# Editing an antibody against the sulfur carrier protein ThiS

This site on ThiS, a sulfur carrier protein from Acidobacteriota, mixes basic and acidic side chains with hydrophobic ones and a glycine-rich tail. An antibody must compensate the charges it buries while accommodating a stretch that offers little but backbone.

Target: MPLTLVLNGQPRTFDTLSQPVSLDLVVVELGLKGDRVAVEHNGVIVPRSAWAQTSVTADDRLEVVHFVGGGSQS

Starting antibody Fv: VH: QVQLVQSGAEVKKPGASVKVSCKASGYTFTDYFIEWVRQAPRQGLEWMGEIDAEDGETRLNQKFKDRVTMTRDTSTSTVYMELSSLRSEDTAVYYCARFGPKLPLAYWGQGTLVTVSS VL: DIVMTQTPLSLSVTPGQPASISCRSSQSLLDTLGVHLLYWYLHKPGQPPQLLIYEASNRASGVPDRFSGSGSGTDFTLKISRVEAEDVGVYYCMQGNEFPDTFGGGTKVEIK

Predicted complex (target, then binder):
Amino acid sequence: MPLTLVLNGQPRTFDTLSQPVSLDLVVVELGLKGDRVAVEHNGVIVPRSAWAQTSVTADDRLEVVHFVGGGSQS
Amino acid sequence: QVQLVQSGAEVKKPGASVKVSCKASGYTFTDYFIEWVRQAPRQGLEWMGEIDAEDGETRLNQKFKDRVTMTRDTSTSTVYMELSSLRSEDTAVYYCARFGPKLPLAYWGQGTLVTVSS
Amino acid sequence: DIVMTQTPLSLSVTPGQPASISCRSSQSLLDTLGVHLLYWYLHKPGQPPQLLIYEASNRASGVPDRFSGSGSGTDFTLKISRVEAEDVGVYYCMQGNEFPDTFGGGTKVEIK
């Protein structure tokens, strides 16, 4: 049965993943640069070093945002 | 407050190497990658690569892969970029930078001018 | 590598008049999250680059609202509604979709 999550407020179904699955594998399946995104799982920010130990199941809530690159002048 | 402070300007001859440091403060050093970007007068901005401060693994622009080495020292919260076999076209300002999703805008070092002249 | 092409190469603008800079990418910058990974920077001599716009259309913190970004897919535009003297410098677009990150060739903006 495909895994369905709420990703950035919208249902997202992963046909190739079955729960339970680690968060790092979800990020890979999304095709994202893992070093360039931040992830919040069910309201908790999960650092990249903990993604492989974070279990993701159906209807879990992920917020994934890209890091903002470059500099600024103050 | 996040700061990235780079080492001073360098003048080098062709064929030499240069090592630029970038000392981070105001945040947990190992939580973020450090990026390197250079600006050459004729080339504009150019991404050189990045290093994971936690484990020292790098991703390097293929253009520089054989000539660039990036390292870090977690005890001093410092990243190093070394460029070898310098050429005149390597004359540029070299910047380190950090990204972050929920912090103020990404932070850049002040830049390090490297001049390669014979 | 994704090629980023900016036009024009330079722009001389009367103060108070609008300016528009185009950036085209060799492939779509839309990612799986529905985000366009296109960024605009302003680089003034003697300073680090300054992020103006991230993800095609979002102004970075502290950037005046006269700056706006738009576009999708492979075509993107930075607009300055009323150019001021402090806006002088070289503007770069950058893509973050694939490594290596790549920049456009730059657009020099001057006051005439």

All structures and outcomes here are computed, not measured. Numbering runs sequentially along each chain. Antibody residues are marked heavy or light, and all others belong to ThiS. Each variant is built on the current lead, initially the starting design.

## Light D101W

Light D101, in CDR-L3, forms salt bridges with target K33 and R36. When tryptophan is modeled here, the complex is destabilized. No reliable pose emerges, but lost charge and added bulk are plausible causes.

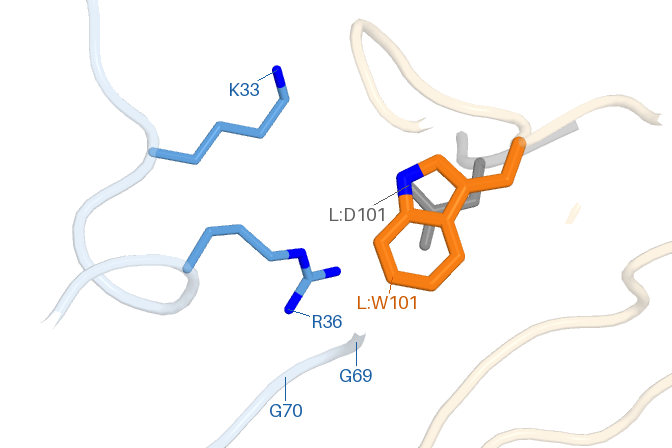
Light D101W near K33, R36, G69 and G70, with the old side chain gray, the new one orange and target residues blue. In every panel, a dashed line is a polar contact in that particular model; the text follows the consensus of the predictions, so the two can differ.

## Heavy E50D

Heavy E50, in CDR-H2, pairs with target R36 and lies near the like-charged D35. Shortening it to aspartate is estimated to diminish binding greatly. The pose is uncertain, though with charge preserved, the likely problem is reach.

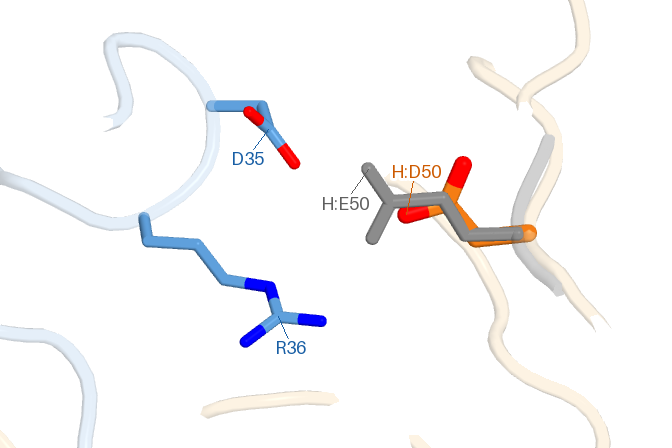
Heavy E50D, overlaid on the earlier pose, with target D35 and R36.

## Light V35A + light N97H

Light V35 in CDR-L1 rests against target H66, while light N97 in CDR-L3 grazes K33. Relative to the current lead, the pair makes the predicted interaction neither stronger nor weaker. Both new residues only brush those partners. As the pose shifts, light D31 and light L33 settle against H66, perhaps compensating.

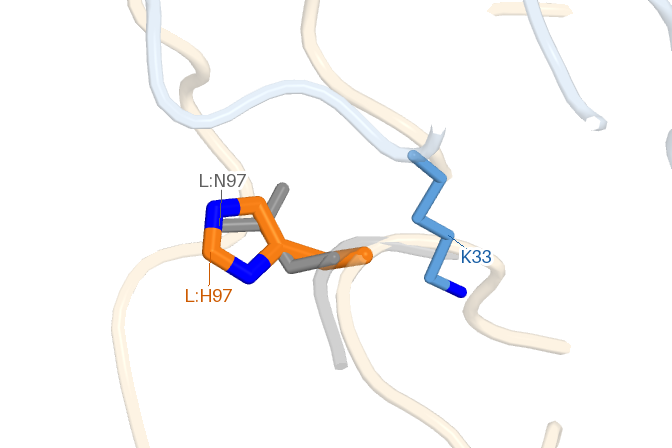
Light N97H beside target K33.

## Heavy P101I

Heavy P101, in CDR-H3, lightly touches target A38 and F67. Isoleucine here yields a binder predicted to be looser. Its contacts cannot be placed reliably; proline's ring may help hold the loop in shape.

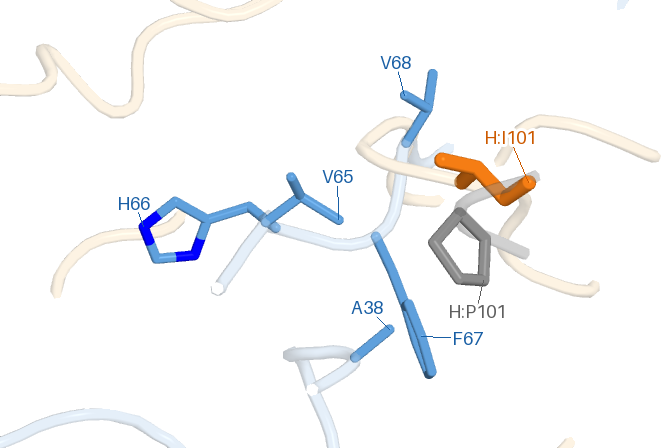
Heavy P101I, overlaid on the earlier pose, with target A38 and V65 through V68.

## Heavy D52Y

Heavy D52, in CDR-H2, forms a salt bridge with target R48. Bearing tyrosine instead, the antibody is expected to bind about as strongly. The ring lies against R48 in a shifted pose, where new salt bridges from heavy E57 to R48 and heavy R59 to D35 may offset the loss.

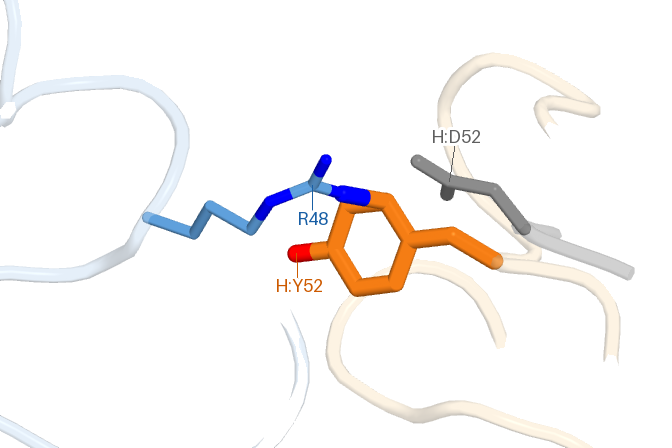
Heavy D52Y beside target R48.

## Heavy E54R

Heavy E54, in CDR-H2, just reaches target S49. Set against the current lead, the arginine variant shows inferior predicted binding. It has no dependable pose, so repulsion from nearby target R48 is only a possibility.

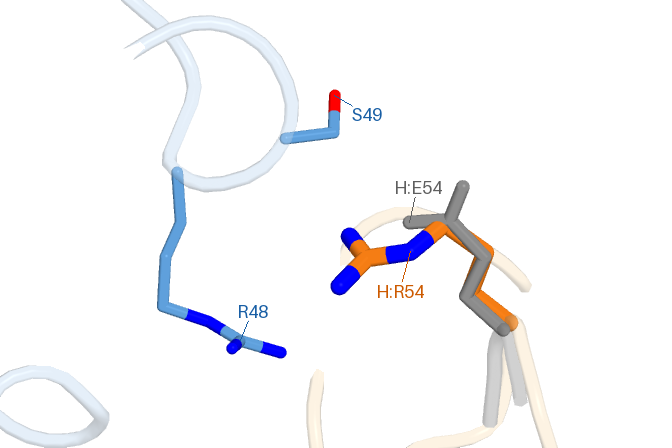
Heavy E54R, overlaid on the earlier pose, with target R48 and S49.

## Light V35Y

Light V35 sits against target H66. With tyrosine modeled in its place, the complex is about as stable. The ring keeps that contact, while the pose shifts and heavy F99 leaves target F67. Extra bulk seems to offer no net benefit.

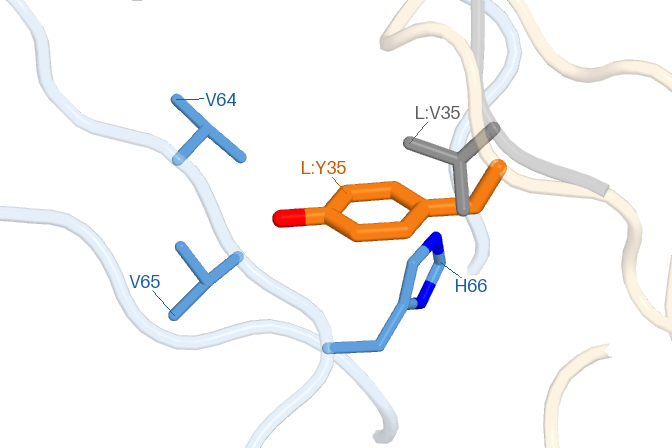
Light V35Y with target V64, V65 and H66.

## Heavy F99G

Heavy F99, in CDR-H3, presses against target R36 and F67. Replacing it with glycine is estimated to boost binding, and this variant succeeds the starting design as the current lead.

The glycine only skims V68, but the pose shifts so that heavy Y32 meets F67 and heavy F33 meets G69 and G70. Removing the ring probably makes room for the tail to settle against CDR-H1.

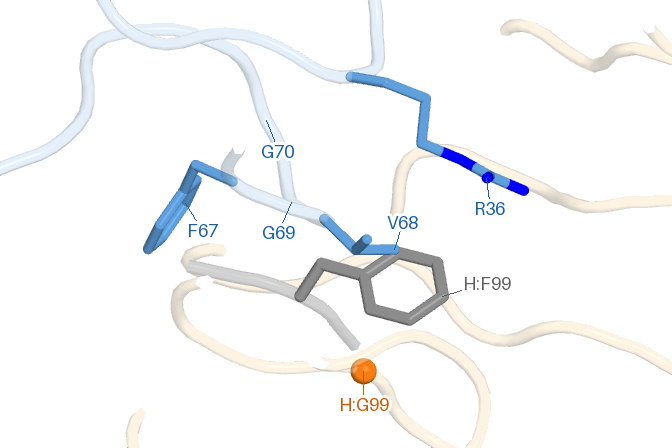
Heavy F99G with target R36 and F67 through G70.

## Heavy F33Y

Heavy F33, in CDR-H1, now contacts target D35, G69 and G70. Relative to the current lead, tyrosine leaves the predicted interaction about as strong. It keeps that packing and adds a hydrogen bond to R48, which may merely repay the cost of taking a hydroxyl out of water.

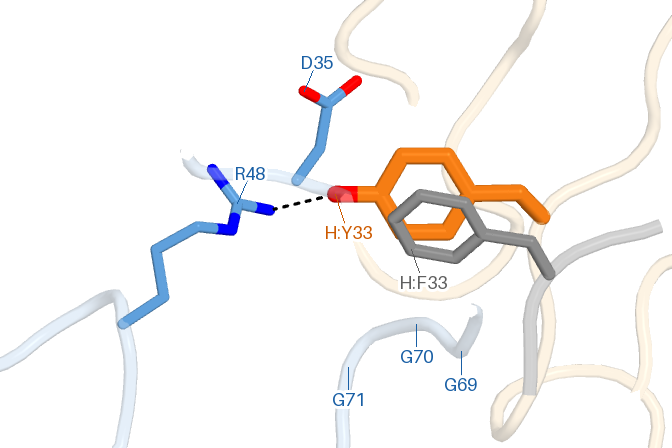
Heavy F33Y with target D35, R48 and G69 through G71.

## Heavy K102F

Heavy K102, in CDR-H3, shares a backbone hydrogen bond with target H66. Phenylalanine yields a binder predicted to match the current lead. Its ring meets F67 as heavy Y32 loses that contact, and a backbone bond to V68 passes from heavy G100 to heavy P101. These exchanges apparently cancel.

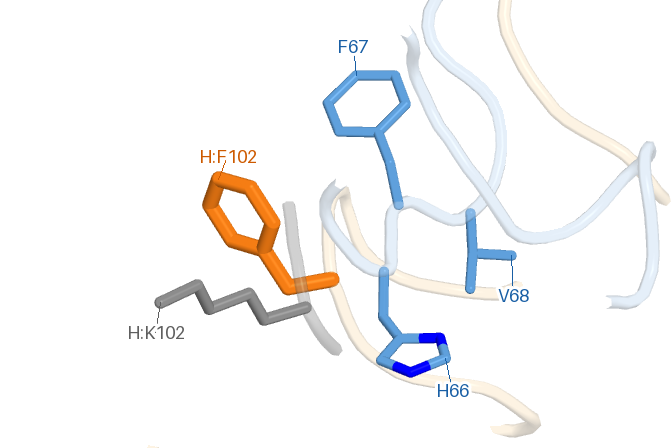
Heavy K102F with target H66, F67 and V68.

## Light E98Q

Light E98, in CDR-L3, makes marginal contact with target K33. Bearing glutamine, the antibody binds with essentially unchanged predicted strength. The contact stays marginal, suggesting that this charge contributes little.

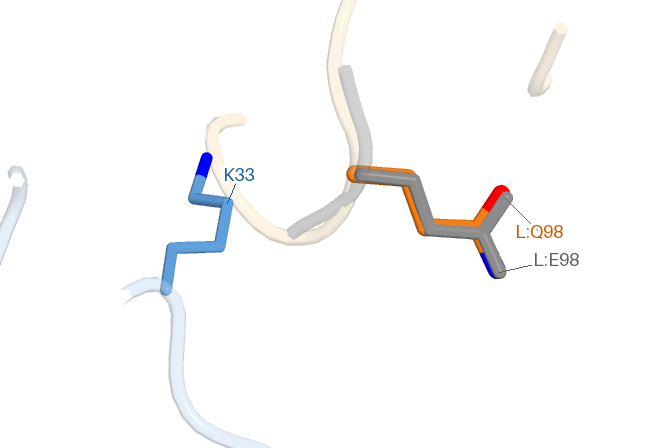
Light E98Q beside target K33.

## Heavy D31S + light F99W

Heavy D31 in CDR-H1 brushes target F67, G69 and G70, while light F99 in CDR-L3 lies against K33, D35 and R36. Set against the current lead, this variant has superior predicted binding, and both edits carry forward.

Heavy S31 makes a backbone-to-backbone hydrogen bond with G70, and light W99 keeps the same partners. A better seated tail or a broader ring could explain the gain, but neither edit is tested alone.

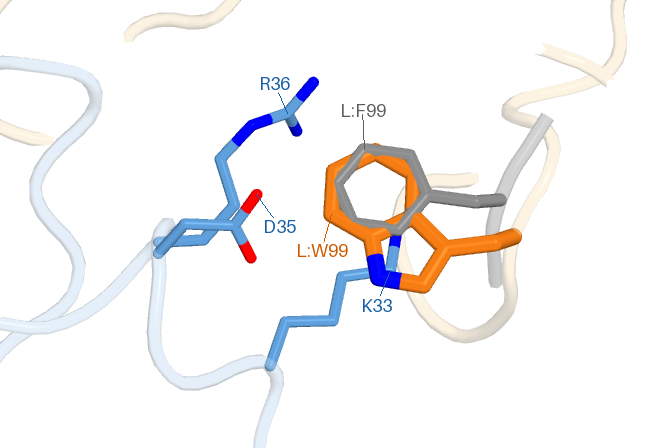
Light F99W with target K33, D35 and R36.

## Light T32S

Light T32, in CDR-L1, hydrogen-bonds through its backbone to target R12. It also rests on L30 and bonds to that residue's backbone. When serine is modeled, the complex is stabilized, and the edit joins the current lead.

Serine keeps these contacts, while heavy E54 gains a hydrogen bond to the backbone of target S72. The local contacts do not explain the improvement.

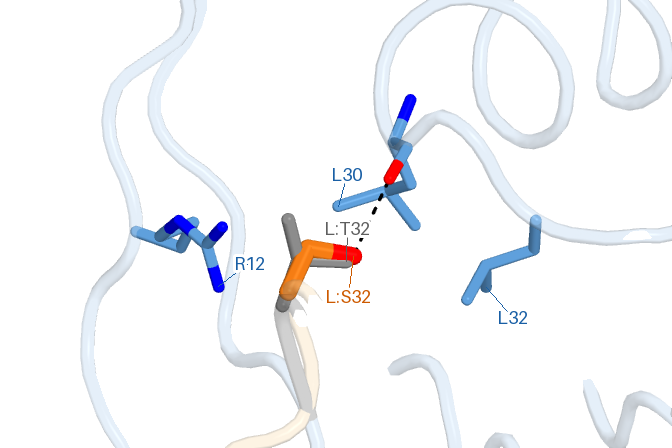
Light T32S with target R12, L30 and L32.

## Light L37V + light D101H

Light L37 in CDR-L1 leans on target H66, and light D101 pairs with K33 and R36. Together, the edits are estimated to diminish binding sharply, leaving no trustworthy pose. Losing the carboxylate would fit the light D101W result, though the shorter valine may contribute too.

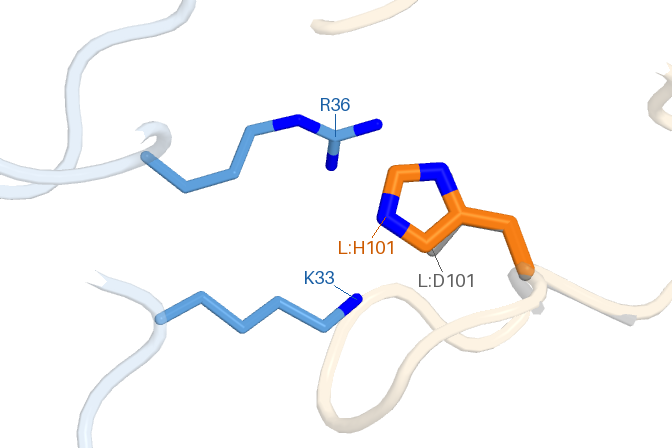
Light D101H, overlaid on the earlier pose, with target K33 and R36.

## Heavy L103A

Heavy L103, in CDR-H3, grazes target V68. Relative to the current lead, alanine makes the predicted interaction stronger, so it is kept.

Alanine also just brushes V68, but heavy P104 now meets R36, and heavy F33 trades G69 for R48. The backbone bond to V68 moves from heavy G100 to heavy P101, and heavy R59 loses a salt bridge with D35. A smaller side chain may let the loop settle more comfortably.

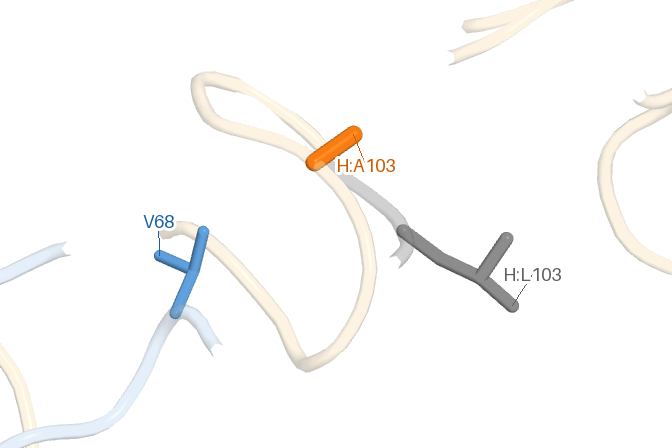
Heavy L103A beside target V68.

## Heavy E35W + light L37H

Heavy E35 in CDR-H1 forms a salt bridge with target R36, while light L37 contacts H66. These edits yield a binder predicted to be far looser.

The tryptophan lies against V68 and the histidine still meets H66, but the salt bridge disappears. So do the hydrogen bonds from light D31 to H66 and light S32 to R12. New contacts, including heavy F33 with G69, apparently cannot compensate. The lost charge is a likely cause, though the edits are not separated.

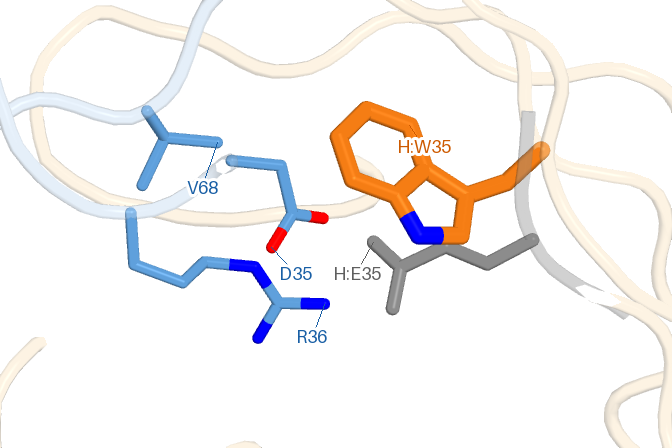
Heavy E35W with target D35, R36 and V68.

## The resulting design

The best design combines heavy D31S + heavy F99G + heavy L103A + light T32S + light F99W. It has a confidently modeled interface and is predicted to bind far better than the start.

Final sequence: VH: QVQLVQSGAEVKKPGASVKVSCKASGYTFTSYFIEWVRQAPRQGLEWMGEIDAEDGETRLNQKFKDRVTMTRDTSTSTVYMELSSLRSEDTAVYYCARGGPKAPLAYWGQGTLVTVSS VL: DIVMTQTPLSLSVTPGQPASISCRSSQSLLDSLGVHLLYWYLHKPGQPPQLLIYEASNRASGVPDRFSGSGSGTDFTLKISRVEAEDVGVYYCMQGNEWPDTFGGGTKVEIK

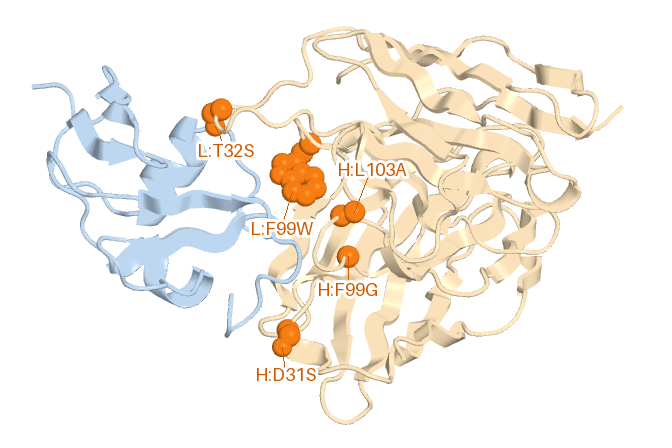
The whole final complex, with ThiS pale blue, the antibody pale orange and side chains that differ from the start as orange spheres.

## What ThiS wants from a binder

The predictions favor acids facing the basic loop: light D101 against target K33 and R36, and heavy E35 against R36, with aromatic light W99 alongside. In the starting design, they also prefer heavy E50 to the shorter aspartate. Target R48 is more accommodating, accepting heavy D52 or a tyrosine there.

In CDR-L1, the favored arrangement has small, polar light S32 near R12 and L30. Hydrophobic light L33, light V35 and light L37 gather around H66, which hydrogen-bonds to light D31.

Along the tail, the models favor room and backbone pairing. Heavy G99 and heavy A103 stay small, heavy P101 and heavy S31 bond to the backbones of V68 and G71, and heavy Y32 supplies an aromatic surface.

The predictions argue against replacing the acids facing K33 and R36, swapping heavy P101 for isoleucine, or reversing the charge of heavy E54. They also give little reason to add bulk merely to gain a contact.